Designing a minibinder for a halobacterial Gyd domain protein

This site on a Gyd domain protein from Halobacteria poses a mixed chemical problem. Its strands and loops place greasy side chains among charged and polar groups, so a binder has to cover nonpolar surface while compensating any polar group it takes out of water.

Target sequence: MPHQNEFTEYALLADIRTTDVQNPQELAAIWGPIRQECTDVGAEVTHSYAVLGEHDFLVLLDAPSRDVCFKASLIMERHGLDVQSMEVVPTEAFGELVEDL

Starting minibinder, 94 residues: SEEERLLAVAREQAIALAKAFAEHSPALPADFDADKERLDVSLIATPEESGGRAVFQIPFKDDGGRVPVRVFAFAVPDPENPDKPEISLALEHS

The predicted pose of the binder on its target:
């Protein structure tokens, strides 16, 4: 299977569930296990950014399908994050609308 | 600096694309005019911090101050073609 040619980039918005993550050391400690467990199900966490406002993190993920992205979201939820996902789409996929801007 | 100028072009291109996509969103009023709104655009990451892409957060607020549409723009500045950064978007609808 040419999985690398079929990978899609997803953006995950994550919020800390404070009942499960109480301090900076606990917060720092979850990302190693999260990355490994995501890799084990076929997803690759490429970047994670601290954001301001309604959400705590923006997490970038390469996955071969939405089902694998969903598994990655469940992994993050097991580690104390509430997660929602969205697909990252190149703007050329929107055709002539992009060119008129 | 040249890097700051390239980032500023990428920012403006990202905003323009985000407005076009947001104006097609059913979560905003049909008469929403992104050009009449002051957008609180945030730079989440520079290209150095993100493996070559600037990352912008672009929230579109309704009259009540909620954010029914939020766009994350990922822009690769191109020094050889400064007016044509490569841009990808992710849209959150609440």
């Amino acid at each position: 299977m040419p999985h690398q040619n079929e990978f899609t980039e997803y953006a995950l918005l994550a919020d800390i569930r404070t009942t499960d993550v109480q301090n900076p050391q606990e917060l720092a400690a979850i990302w190693g296990p999260i990355r490994q467990e995501c890799t084990d199900v076929g997803a690759e966490v490429t970047h994670s950014y601290a954001v301001l406002g309604e959400h705590d993190f923006l997490v970038l993920l390469d996955a071969p399908s939405r089902d694998v992205c969903f598994k990655a979201s469940l992994i993050m939820e097991r580690h104390g994050l509430d997660v929602q996902s969205m697909e990252v789409v190149p703007t050329e996929a929107f055709g002539e609308l992009v060119e008129d801007l | 600096s040249e890097e700051e100028r390239l980032l500023a072009v990428a920012r403006e291109q990202a905003i323009a694309l985000a407005k076009a996509f947001a104006e097609h969103s059913p979560a905003l009023p049909a008469d929403f005019d992104a050009d009449k709104e002051r957008l609180d655009v945030s730079l989440i990451a520079t290209p150095e911090e993100s493996g070559g892409r600037a990352v912008f957060q672009i929230p579109f607020k309704d009259d009540g101050g909620r954010v029914p549409v939020r766009v994350f723009a990922f822009a690769v500045p191109d020094p050889e073609n400064p007016d044509k950064p490569e841009i990808s978007l992710a849209l959150e609808h609440s």

All structures and binding changes described here are computed, not measured. Each candidate is made from the running best, initially the starting design, and compared with it. Mutations are discarded unless described as kept.

1. True or false: L89K changes binding very little. Result: False; predicted binding deteriorates sharply. Binder Leu89, in strand 4, makes a backbone hydrogen bond with target Val89 and rests against target Thr91. With lysine, the binder has no reliable placement. Lysine could form the same backbone bond, so its charged side chain is the likely problem.

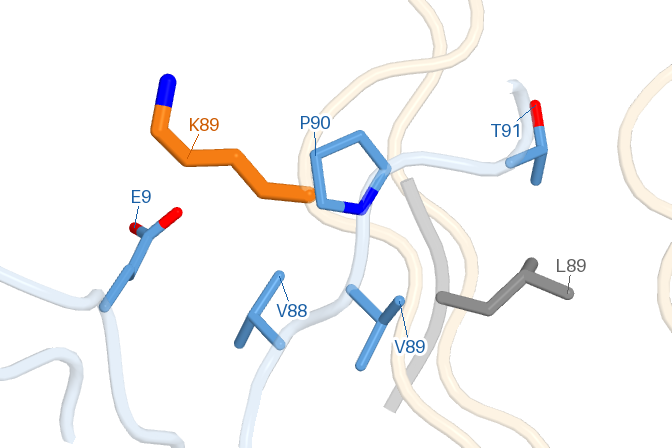
L89K is overlaid on the earlier design's pose near target Val88, Val89 and Thr91, with the old side chain gray, the new one orange and target residues blue. In every panel, a dashed line is a polar contact in that particular model; the discussion ignores those that don't recur across predictions.

2. Following H24K/I44L, how does the binder compare with the running best? Result: It is predicted to bind comparably. In binder helix 1, His24 only grazes target Leu97, and lysine finds no lasting partner. In strand 1, Ile44 sits against target Tyr49 and Val51, whereas leucine merely brushes Ala50, Val51 and Leu58. Binder Gln57 gains a hydrogen bond to the backbone of target Leu52, perhaps offsetting the looser packing.

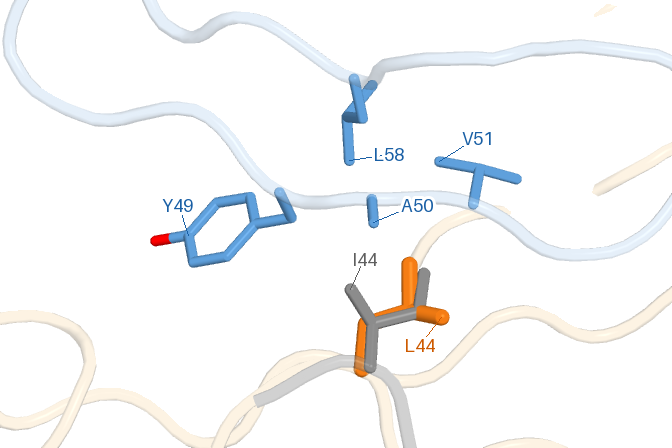
I44L is shown with target Tyr49, Ala50, Val51 and Leu58.

3. What verdict would you give R53S? Result: Unfavourable; computed binding goes far down. Arg53, in a binder loop, forms a salt bridge with target Glu9. Serine has neither the charge nor the reach to replace it, which may be why the arrangement of the complex becomes uncertain.

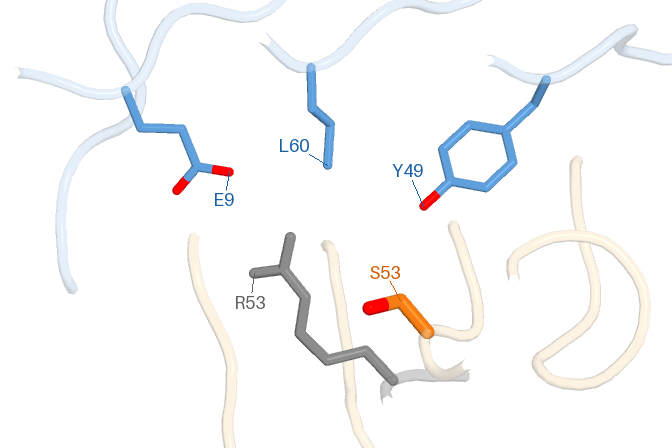
R53S is shown with target Glu9, Tyr49 and Leu60.

4. Is it true that A90V would leave binding unaffected? Result: No, binding is expected to drop steeply. Binder Ala90, in strand 4, tucks its methyl group against target Met86 and Val88. Valine yields no dependable complex, suggesting too little room for a branched side chain where binder and target backbones pair.

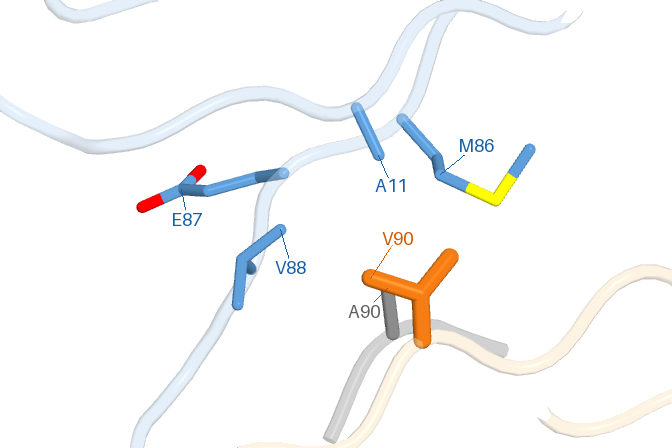
A90V appears beside target Ala11, Met86, Glu87 and Val88.

5. True or false: A45F makes little difference to binding. Result: False; modelled binding deteriorates greatly. Ala45, in binder strand 1, lies against target Tyr49. Phenylalanine could in principle stack with a tyrosine, but this candidate finds no convincing fit, possibly because the ring is too bulky here.

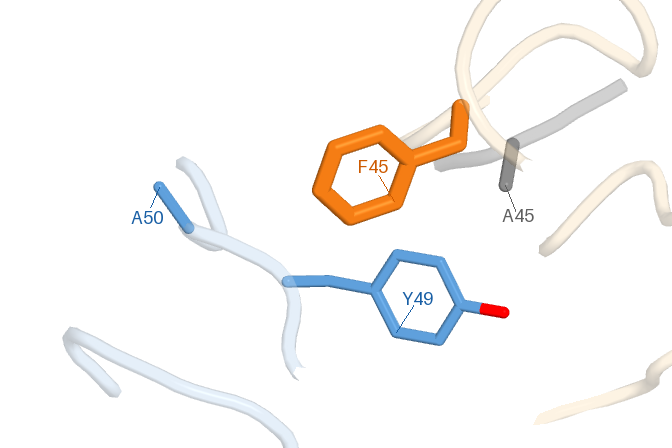
A45F appears beside target Tyr49 and Ala50.

6. After E49W, how does binding compare with that of the running best? Result: It is predicted to be far worse. The binder's loop residue Glu49 only skims target His47 and Tyr49, yet with tryptophan the binder cannot be placed with confidence. Such faint contacts do not explain the loss.

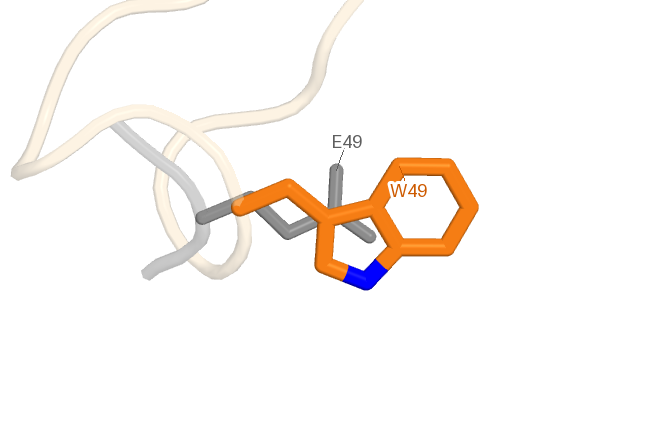
E49W is shown with no target residue close enough to be drawn.

7. What is your verdict on R53V? Result: Unfavourable; predicted binding falls a long way. Valine is short and uncharged, so it cannot bridge from the binder loop to target Glu9 as arginine does, and no clear binding mode emerges. As with serine, the missing ion pair is the likely cause.

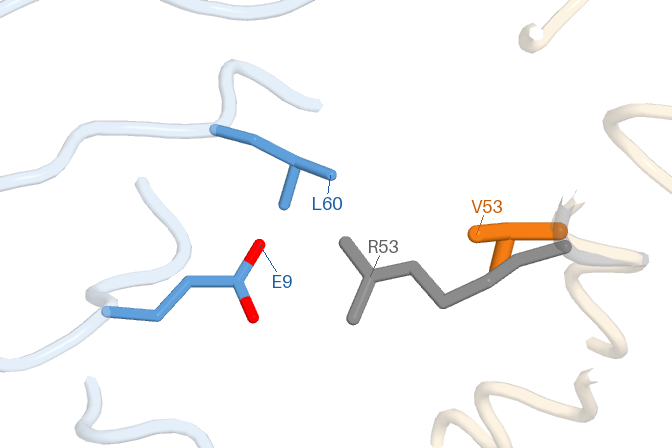
R53V is overlaid on the earlier design's pose near target Glu9 and Leu60.

8. Would E92V leave binding unaffected? Result: No, computed binding drops heavily. Binder Glu92, in strand 4, leans on target Leu13 and hydrogen-bonds to target His55 and Gln84. With valine the docking is uncertain, plausibly because a hydrocarbon side chain offers nothing to those polar partners.

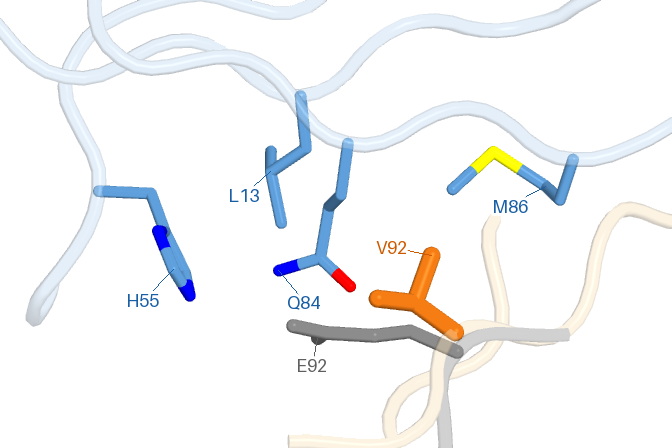
E92V is shown among target Leu13, His55, Gln84 and Met86.

9. True or false: R53L hardly changes binding. Result: False; predicted binding deteriorates severely. Leucine mimics part of the nonpolar stem of binder Arg53 but cannot pair with target Glu9, and the complex is again poorly defined. The shared outcome of serine, valine and leucine points to a need for the long, positively charged side chain.

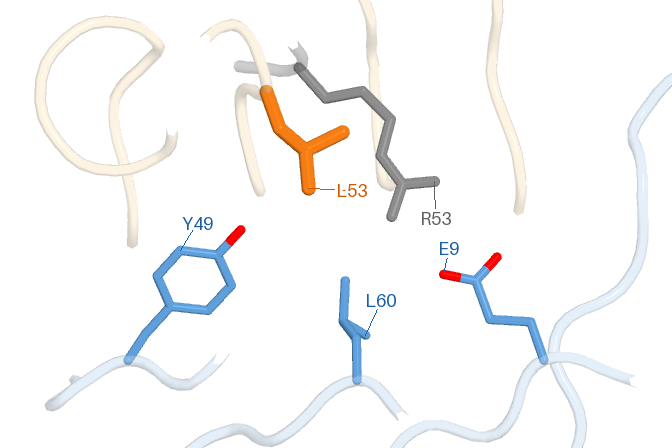
R53L is shown with target Glu9, Tyr49 and Leu60.

10. Following E92H, how does the binder compare with the running best? Result: It is predicted to bind better, and E92H is kept. Like glutamate, binder His92 contacts target Leu13 and hydrogen-bonds to Gln84. It gives up the bond to target His55 but adds packing against Gln84 and Met86. A ring that can both pack and hydrogen-bond seems suited to this partly greasy, partly polar patch.

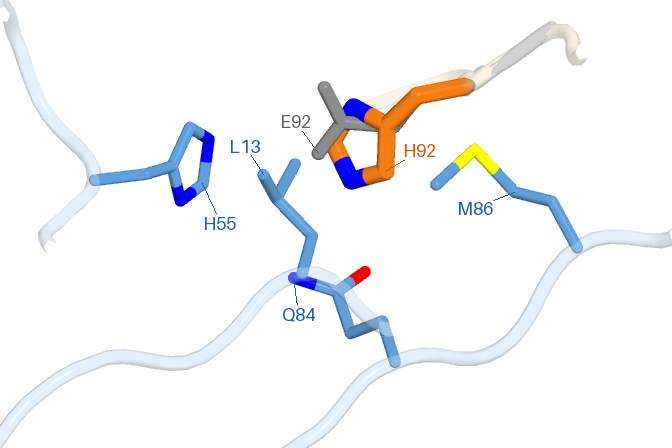
E92H is shown among target Leu13, His55, Gln84 and Met86.

11. What verdict would you give F72D/I87H? Result: Unfavourable; modelled binding goes far down. Binder Phe72, in strand 3, covers target Leu13, Leu58 and Met86, while Ile87, in strand 4, holds target Thr91 through packing and backbone hydrogen bonding. The candidate has no trustworthy placement. Burying aspartate against nonpolar residues is probably costly, but the two mutations' effects cannot be separated.

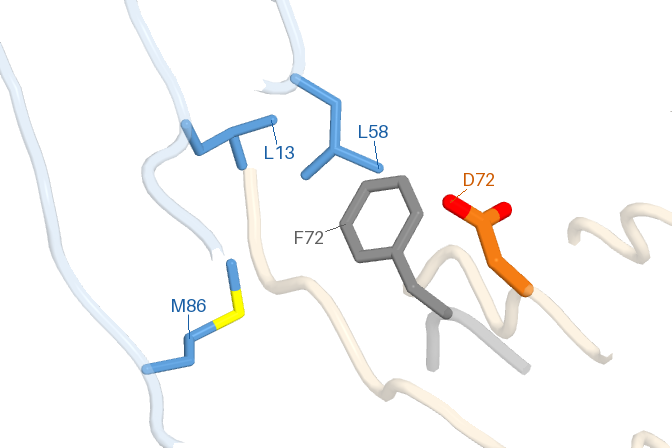
F72D is overlaid on the earlier design's pose near target Leu13, Leu58 and Met86.

12. Is it true that V9F/L17F would leave binding unaffected? Result: No, a large drop is predicted. Both positions lie in binder helix 1, where Val9 has no persistent target contact and Leu17 meets target Thr91. With the phenylalanines, the binder's position becomes unclear. Added bulk may crowd the interface or disturb the binder's own fold, and either mutation could be responsible.

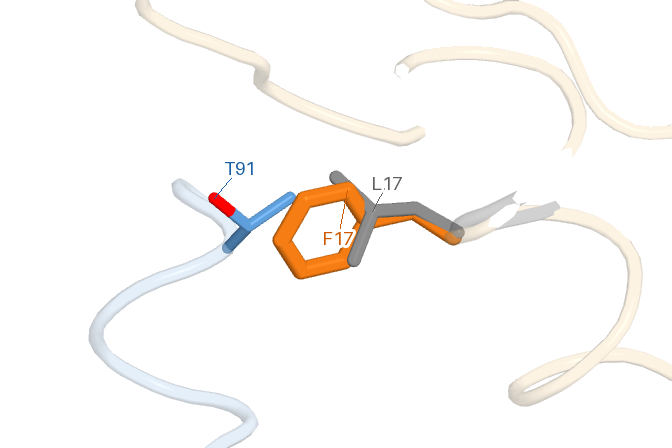
L17F appears beside target Thr91.

13. True or false: L17A changes binding very little. Result: False; predicted binding improves, and L17A is kept alongside E92H. Binder Leu17 presses against target Thr91, which alanine scarcely reaches, and binder His24 now meets target Val98. The smaller side chain may let helix 1 settle more comfortably against the target.

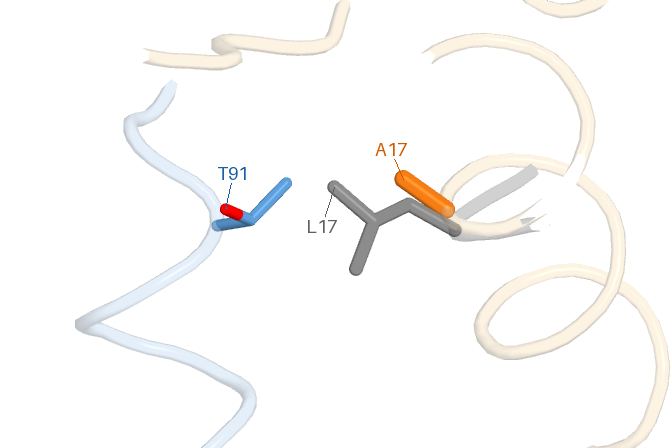
L17A appears beside target Thr91.

14. With I44V/L91V, how does the binder compare with the running best? Result: It is computed to bind better, and both mutations are kept. Binder Val44 retains isoleucine's contacts with target Tyr49 and Val51, and Val91, in strand 4, grazes target Met86 as leucine does. Binder Arg70 adds packing against its salt-bridge partner, target Glu54. Valine's preference for strands may help, though neither mutation can be credited alone.

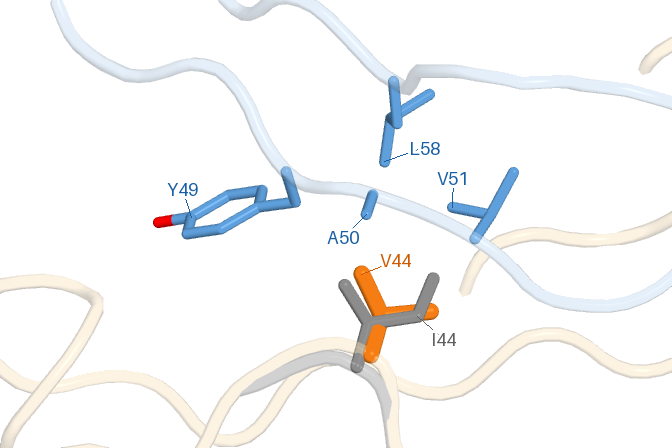
I44V is shown with target Tyr49, Ala50, Val51 and Leu58.

15. How would you judge V91W? Result: Unfavourable; predicted binding goes down. Where binder Val91 only brushes target Met86, tryptophan lies against target Val89 and Phe94. The added contact does not account for the decline, although fitting in the large ring may carry a cost.

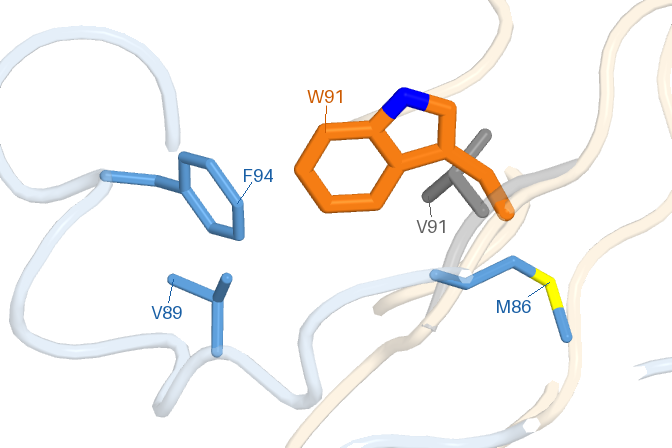
V91W is shown with target Met86, Val89 and Phe94.

16. Would binding be unaffected by A45M? Result: No, it is expected to drop sharply. Methionine at binder position 45 still contacts target Tyr49, but binder Arg70 loses its packing against target Glu54. Together with A45F, this suggests that a large side chain here pushes the surfaces out of alignment.

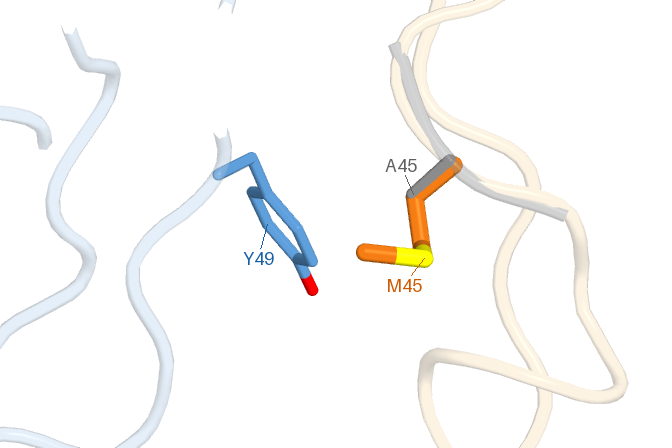
A45M appears beside target Tyr49.

17. True or false: I87N has little effect on binding. Result: False; computed binding deteriorates greatly. Binder Ile87 both hydrogen-bonds through its backbone to target Thr91 and packs against it, while asparagine leaves no well-defined complex. The branched, nonpolar side chain probably helps hold strand 4 in position for that bonding.

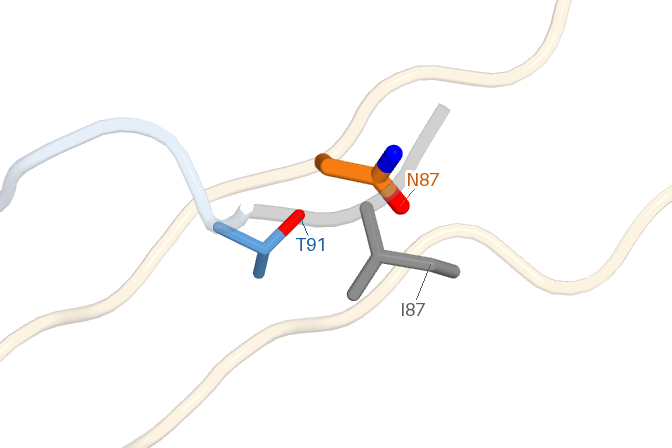
I87N appears beside target Thr91.

18. Following H92V, how does the binder compare with the running best? Result: It is predicted to bind far worse. Binder Val92 touches target Leu13 and Met86 but loses histidine's packing and hydrogen bond with Gln84. Elsewhere, binder Phe72 parts from target Met86, while binder Ser50 gains contact with target Tyr49. As with E92V, the likely lesson is that target Gln84 needs a polar partner.

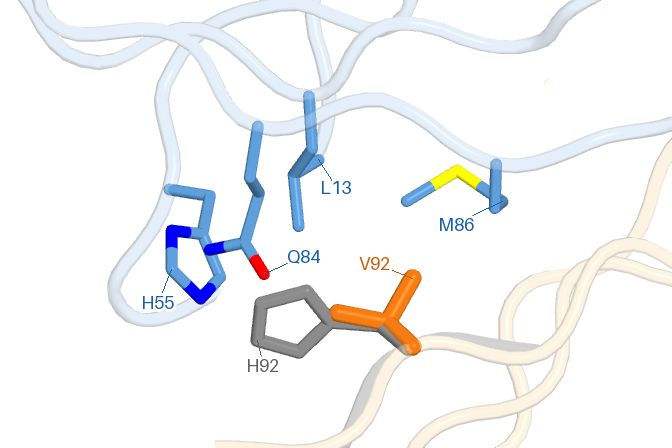
H92V is shown among target Leu13, His55, Gln84 and Met86.

19. What verdict would you give F72L? Result: Unfavourable; modelled binding falls steeply. Leucine at binder position 72 keeps the contacts with target Leu13 and Leu58 but no longer reaches Met86. Being nonpolar is apparently not enough, and the breadth of the aromatic ring seems necessary to span this patch.

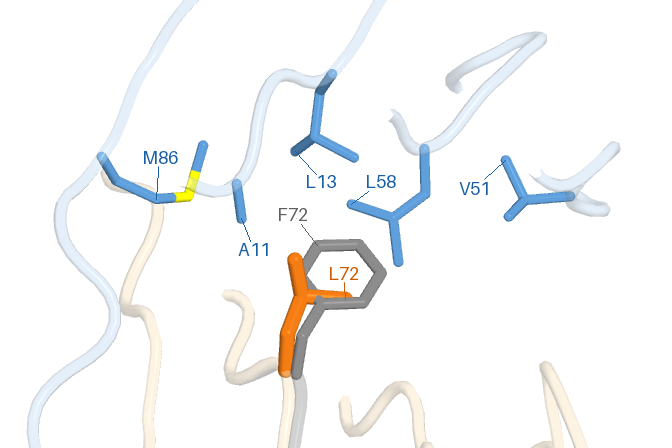
F72L is shown among target Ala11, Leu13, Val51, Leu58 and Met86.

The overall best is candidate 14, which carries L17A/I44V/L91V/E92H. It is predicted to bind far better than the starting design, and its interface is modelled with confidence.

Final sequence: SEEERLLAVAREQAIAAAKAFAEHSPALPADFDADKERLDVSLVATPEESGGRAVFQIPFKDDGGRVPVRVFAFAVPDPENPDKPEISLAVHHS

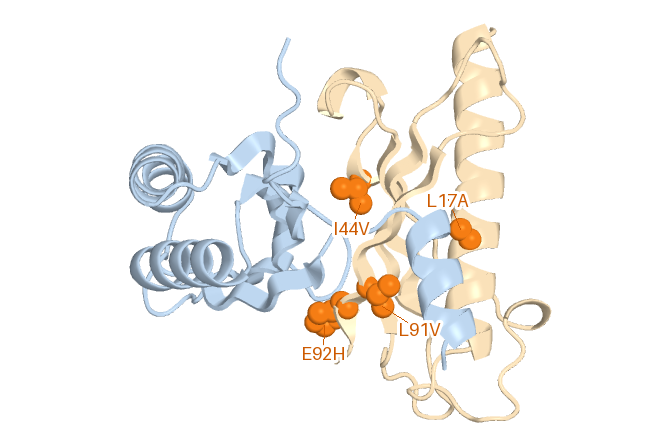
The whole final complex is shown with the target pale blue, the binder pale orange and the side chains that differ from the start as orange spheres.

For this target, the predictions favour a binder sheet with a closely fitted nonpolar centre. Binder Phe72 spans target Leu13, Leu58 and Met86 and appears to need its aromatic ring. Binder Phe74, never varied here, covers target Leu60 and Val88. Binder Ile87 and Leu89 pair their backbones with target Thr91 and Val89, respectively, and their nonpolar side chains are preferred to the polar replacements tried.

Around that centre, the predictions favour matched polar groups: arginine at binder position 53 for target Glu9, and histidine at 92 to pack against and hydrogen-bond with target Gln84. Binder Arg70, Ser50 and Gln57 add polar links to target Glu54, His47 and Leu52, respectively, though no mutation tests them.

Small side chains are favoured elsewhere on the binder, with alanine at 17, 45 and 90, and valine at 44 and 91 as a pair. The changes to avoid are extra bulk at 45, 90 or 91, tryptophan at 49, a smaller side chain at 72, and loss of the charge at 53 or the hydrogen bonding at 92.